Side-chain chemistry at a minibinder interface with a GNAT acetyltransferase

An exposed β-strand poses a particular chemical problem: its backbone offers hydrogen bonds to almost any partner strand, so specificity must come from side chains that fit the surrounding mixture of polar and nonpolar groups. The target here is a GNAT family acetyltransferase from Bifidobacterium animalis, and the binder has 65 residues. All structures and binding effects are computed rather than measured, and may be mistaken.

Target sequence: MRHTGHHGERTAWWGRNLQKWIPVSSILRRLIVCEREGTIVSSCVCVIIPNLTRGVRPYAFVENVVTRADARGHGYATACLNHAKALAQQAGCYKMMLLTGSHDPKTLDFYRHAGYSSTDKTAFIQWL

Starting binder: MPGSITIFVISYDEDGRIVIRAYDPDNLDEPTAVLTGGDDSPETAAARSLLRRALRFMFGEDEDV

The binder's first strand pairs with target L31, V33 and E35, while its helix lays F57 and M58 against the neighbouring sheet. Every change is made to the binder's current lead, initially the starting sequence, and target residues are always identified as such.

(1) V9Q+R48L replaces a strand valine lying against target R30 and H83, and a helical arginine with no steady contact. The predicted consequence for complex formation is negligible, and the lead stays. Q9 hydrogen-bonds to target R30 and meets target L28, while L48 finds no partner. The pose shifts, with S4 taking over the backbone bond to target E35, so contacts appear to be exchanged without net benefit.

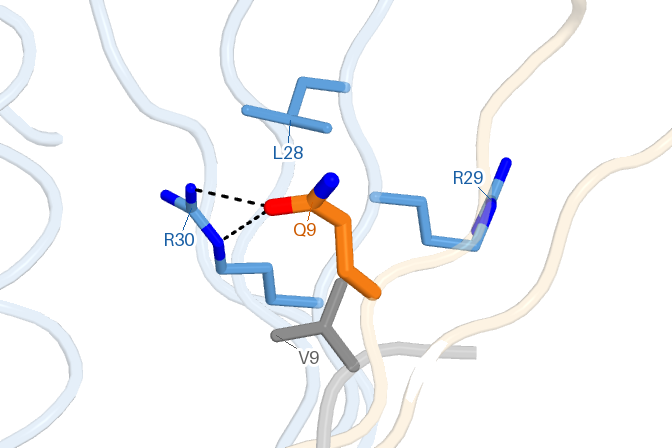
V9Q near target L28, R29 and R30, with the old binder superposed on the new pose; old side chains are gray, new ones orange and target residues blue. Throughout, dashed lines are the polar contacts of just the one model drawn; the text counts only contacts that most of the models share.

(2) T6F+L28Q alters a threonine backbone-bonded to target E35 and a loop leucine resting on target N82, H83 and A86. Carrying both, the binder is predicted to be impaired relative to the current lead. The strand slips, pairing F6 with target V33, and Q28 only grazes target H83. Either the shift or the lost loop packing could be responsible.

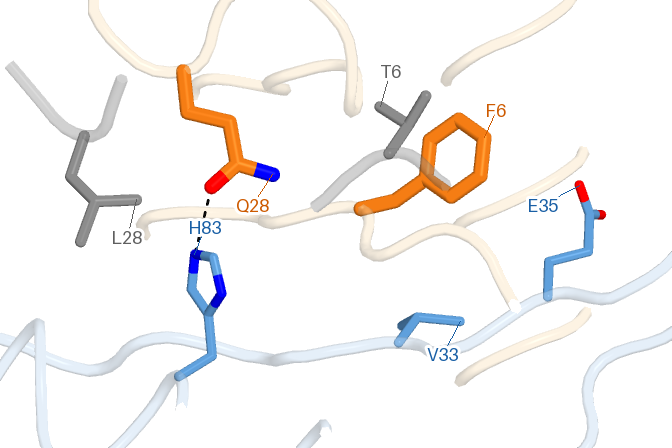
T6F+L28Q with target V33, E35 and H83, the old binder superposed on the new pose.

(3) E14Q+Y23I changes a glutamate that brushes target I27 and a second-strand tyrosine that contacts target H83. Following these changes, the binder is expected to bind less tightly. Both new residues contact those same partners, but V9 leaves target H83 for target L87, and binder L28 loses target N82 and A86. The aromatic ring may help organise this patch, although its effect is not isolated.

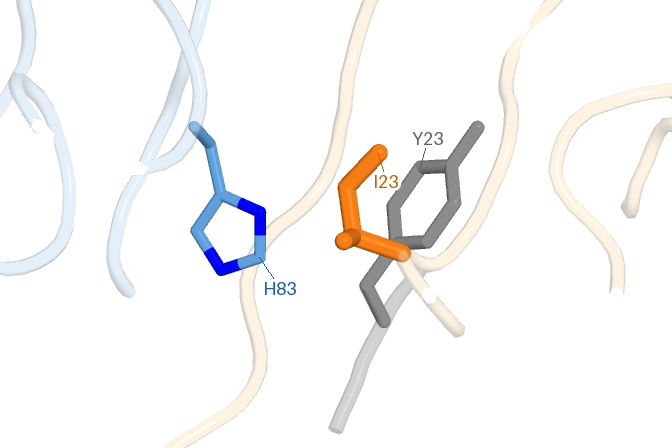
Y23I beside target H83.

(4) T6N+D40Y replaces the threonine paired with target E35 and a loop aspartate without steady contacts. The pair is predicted to be detrimental to binding. N6 keeps the backbone bond, Y40 finds no partner, and binder L28 even gains a backbone bond to target Q90. The contacts do not explain the loss, though β-branched threonine generally suits strands better than asparagine.

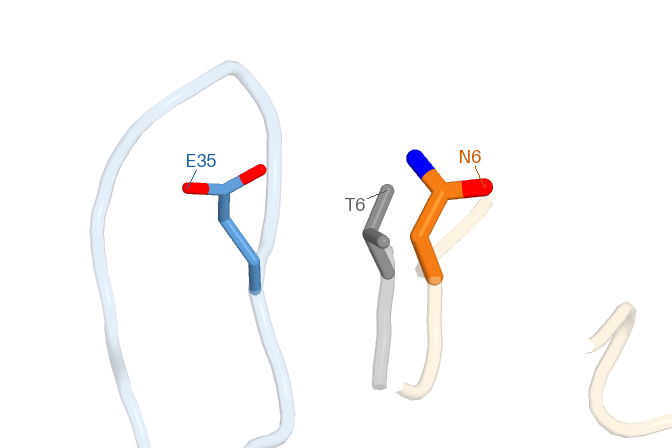
T6N beside target E35.

(5) S4D adds a charge where serine only skims target E35, R36 and E37. In this variant, modelled recognition of the target is essentially intact, and the lead is retained. Aspartate is equally peripheral and forms no salt bridge with target R36, while F59 gains contact with target W14. Position 4 seems too loosely engaged for the charge to matter.

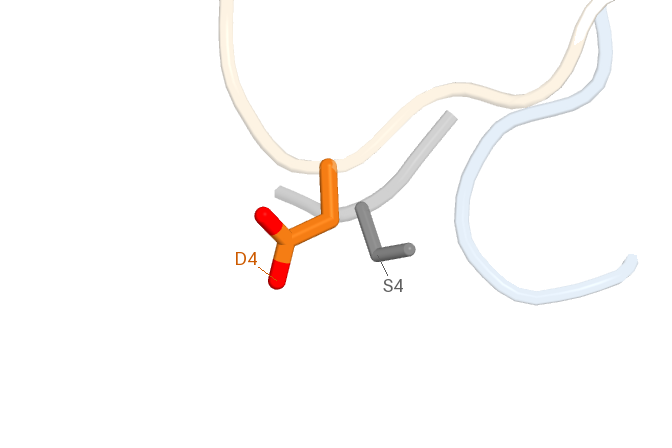
S4D, with no target residue close enough to be drawn.

(6) I10F+F57L changes an isoleucine backbone-bonded to target L31 and a phenylalanine spanning target I40, V41, S42, S43, V66 and R68. Against the current lead, the computed outcome is negative for binding. F10 keeps the bond and adds packing on target L31 and V33, but L57 no longer reaches target V41 or S43. Leucine plausibly covers this broad surface less well than a flat ring.

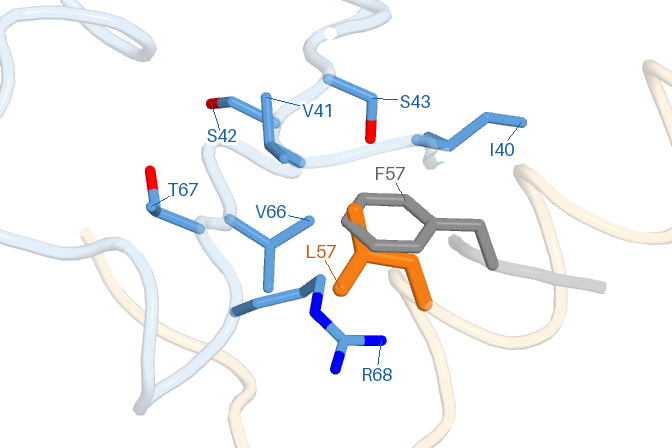
F57L with target I40 to S43 and V66 to R68.

(7) L28H+D62E replaces the leucine on target N82, H83 and A86, and an aspartate with no steady contact. The predicted consequence is a gain in binding, and this design becomes the current lead. H28 preserves the packing, hydrogen-bonds to target H83 and makes a backbone bond to target Q90, which D29 now also engages. E62 remains free. Histidine's combination of a flat ring and polar nitrogens probably suits this partly polar helix face, although the two changes are not separated.

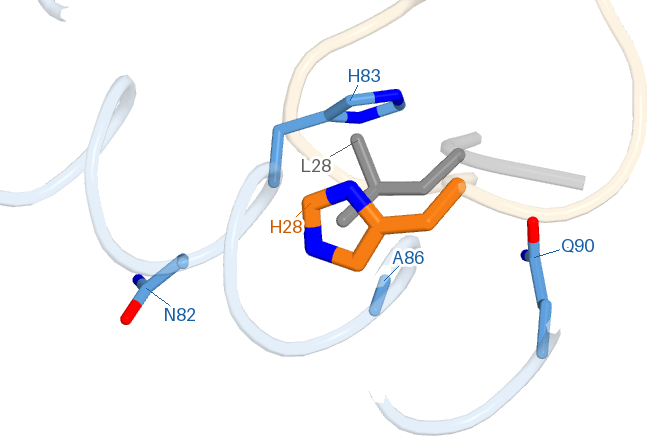
L28H with target N82, H83, A86 and Q90.

(8) I7F+L51A enlarges a strand residue seated against target C34, A79 and H83, and shortens a helical leucine that now only grazes target L31. With both, the binder is predicted to be severely impaired. F7 reaches target C80 but loses target H83, H28 loses target N82, and A51 merely brushes target L18. The ring may be too bulky for the space between the target's strand and helix, or alanine may leave the binder's helix poorly supported.

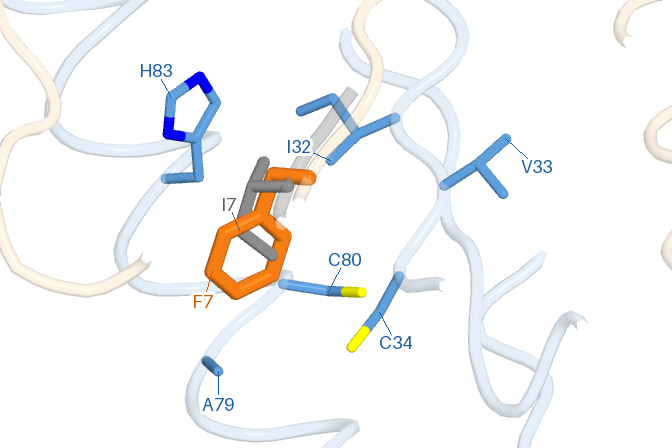
I7F among target I32, V33, C34, A79, C80 and H83.

(9) E62D+D64L alters two acidic tail residues, neither in steady contact. The binder is expected to bind about as tightly as the current lead, which stays. L64 just reaches target W13, and R52 gains target W13 and W14, while P2 and L55 each lose a contact. That aspartate can return at 62 without evident cost supports H28 as the source of the earlier gain.

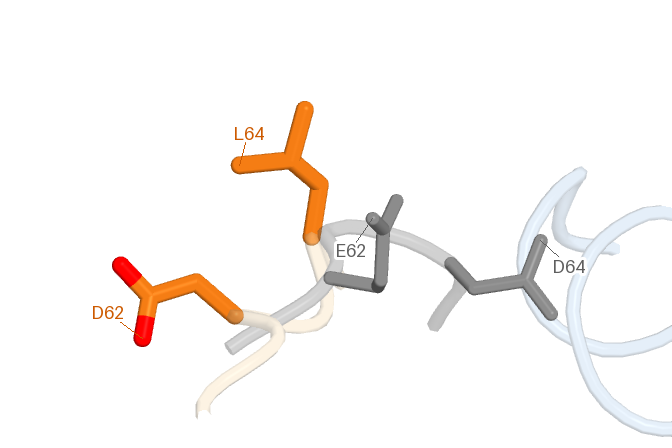
E62D+D64L, with the old binder superposed on the new pose and no target residue close enough to be drawn.

(10) Y12R replaces a strand tyrosine that, in the current lead, lies against target W21 and S25. The change is predicted to be neutral and is not adopted. R12 makes only glancing contact with target L18, I22 and V24, while R48 gains target W14 and L55 loses target L18. The tyrosine's packing appears dispensable in this background.

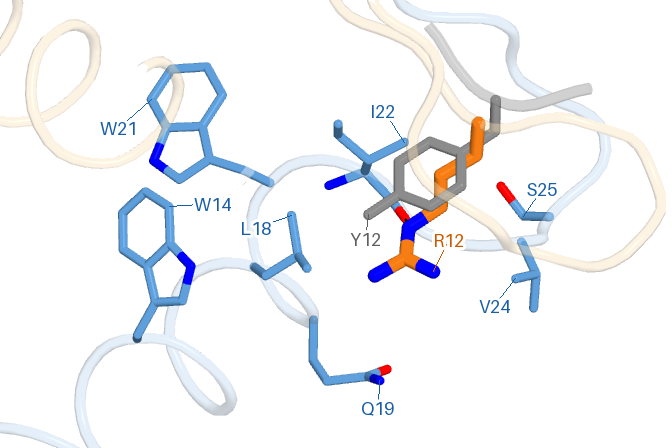
Y12R near target L18, W21, I22, V24 and S25.

(11) H28P+E62D removes the histidine engaging target N82, H83, A86 and Q90, and again shortens the free glutamate. Modelled recognition is about the same, so H28 stays. P28 retains packing on target H83 and A86 and the backbone bond to target Q90, while D62 brushes target V66. The side-chain hydrogen bond thus seems unnecessary, and a compact ring with a well-placed backbone may suffice.

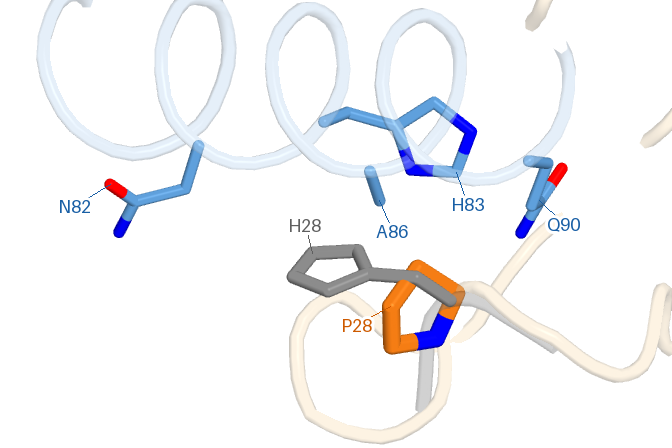
H28P with target N82, H83, A86 and Q90.

(12) I5S replaces a loop isoleucine lying against target C34, R36 and Y76. The computed outcome is positive for binding, and this design becomes the current lead. Serine scarcely touches those residues, but M1 now rests on target Y76 and I7 extends to target C80, while Y12 loses target S25. Removing bulk may let the N-terminus and adjacent strand settle more favourably.

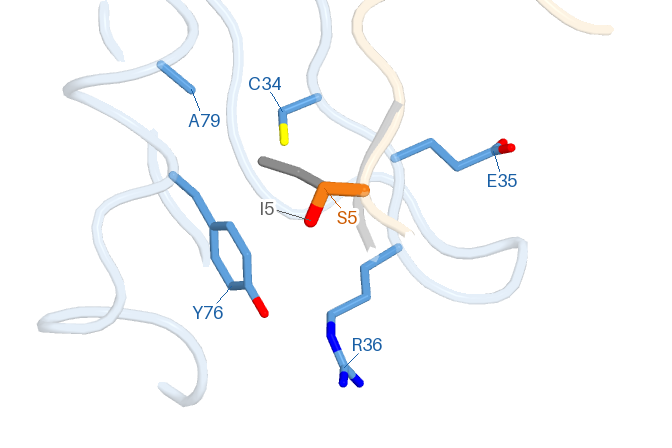
I5S near target C34, E35, R36, Y76 and A79.

(13) E63L makes a tail residue nonpolar where glutamate only brushes target V66. No appreciable difference in complex formation is predicted, and the lead stands. L63 has no steady partner, and binder V65 loses target F110, suggesting that this tail contact contributes little.

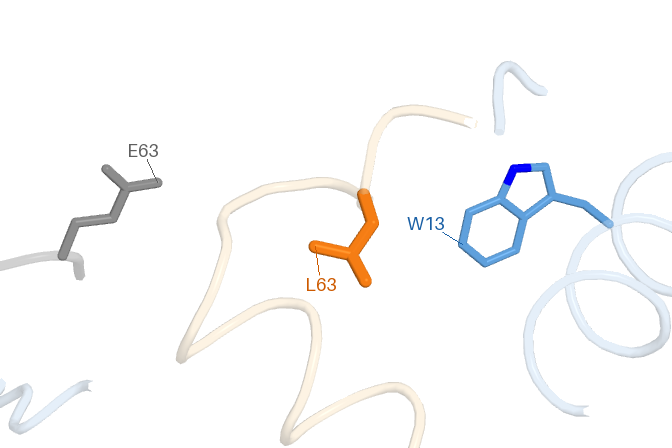
E63L near target W13, with the old binder superposed on the new pose.

(14) I10Y+Y12M changes the isoleucine bonded to and lying against target L31, and the tyrosine now on target I22 and S26. Carrying both, the binder is essentially unchanged in predicted binding, and neither is kept. Y10 preserves its predecessor's contacts and adds target V33, M12 meets target I22 and S25, and M1, F8 and F57 each lose a contact. Position 10 evidently accommodates a ring, which points to F57L as the likelier liability in design 6.

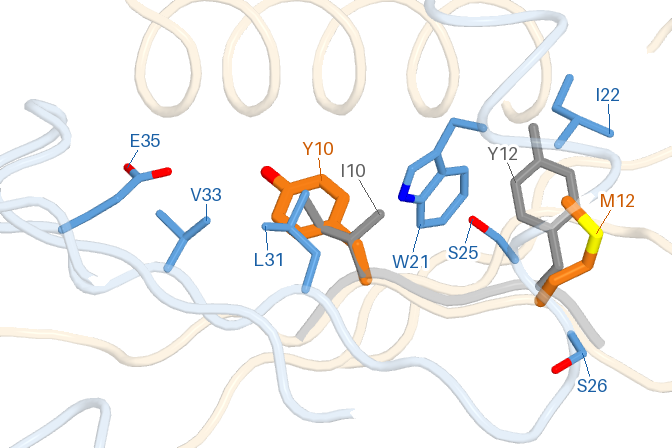
I10Y+Y12M with target W21, I22, S25, S26, L31, V33 and E35.

(15) Y12R+E61L replaces the tyrosine on target I22 and S26 and a helical glutamate without steady contacts. The binder is expected to bind less tightly than the current lead. Neither new residue holds a contact, F57 loses target T67, and P2 gains target R36. Since Y12R alone is neutral in design 10, the cost may arise from an exposed leucine at 61, or from arginine behaving differently alongside S5.

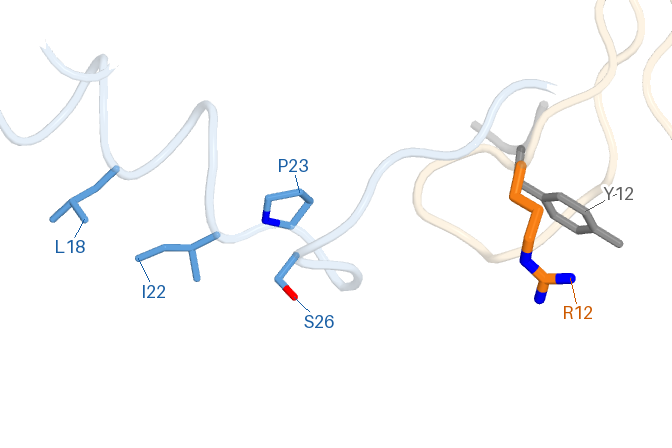
Y12R near target L18, I22, P23 and S26.

(16) E63V places a β-branched residue where glutamate skims target V66. The change is predicted to be neutral and is not carried forward. V63 finds no steady partner, R53 loses its hydrogen bond to the backbone of target G38, and binder V65 loses target F110. As with leucine, a nonpolar side chain here seems to have nothing to bury.

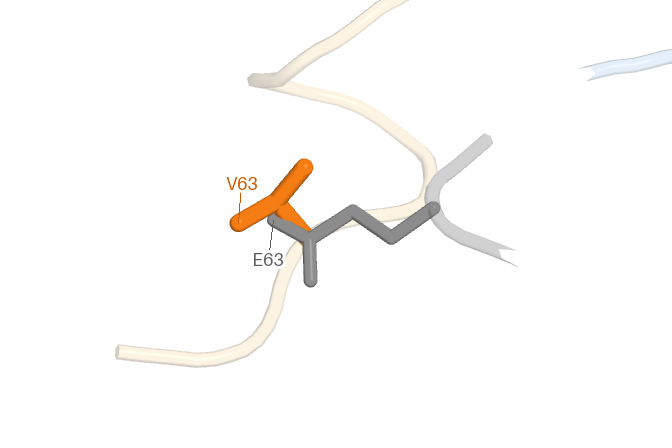
E63V, with the old binder superposed on the new pose and no target residue close enough to be drawn.

The best binder overall is design 12, carrying I5S+L28H+D62E. Its interface is modelled with confidence, and it is predicted to bind far better than the starting sequence.

Final binder: MPGSSTIFVISYDEDGRIVIRAYDPDNHDEPTAVLTGGDDSPETAAARSLLRRALRFMFGEEEDV

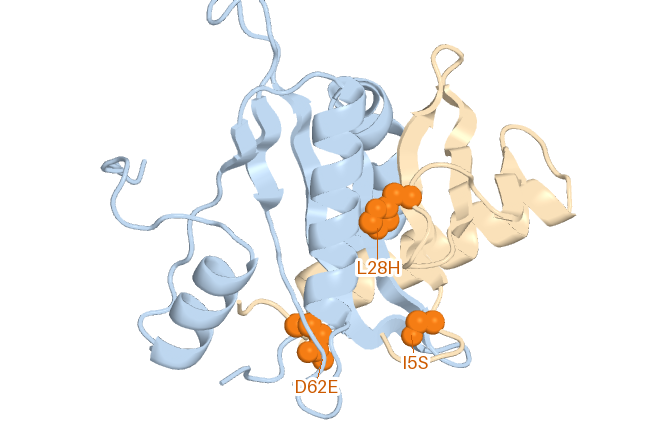
The final complex, with the target pale blue, the binder pale orange and side chains that differ from the start as orange spheres.

The predictions favour a binder whose positions 6, 8 and 10 pair through their backbone with target E35, V33 and L31, preceded by a small residue, serine, at 5. Along the target helix, they favour isoleucine at 7 against target C34, A79, C80 and H83, tyrosine at 23, and histidine or proline at 28, whose backbone bonds to target Q90. On the binder's helix, aromatic F57 covers target I40 to S43 and V66 to R68. Nonpolar L51, L55 and F59 meet target W14 and L18, M58 rests on the sheet, and R53 forms a salt bridge with target E35, though none of these is varied alone.

Positions 4 and 63 appear tolerant, position 12 conditionally so, and nonpolar changes in the tail bring no predicted benefit. The predictions argue most strongly against combining a bulkier residue at 7 with a smaller one at 51. They also counsel against replacing T6, trading the rings at 23 and 57 for aliphatic side chains, or placing glutamine at 28, with the caveat that each of these warnings rests on paired changes.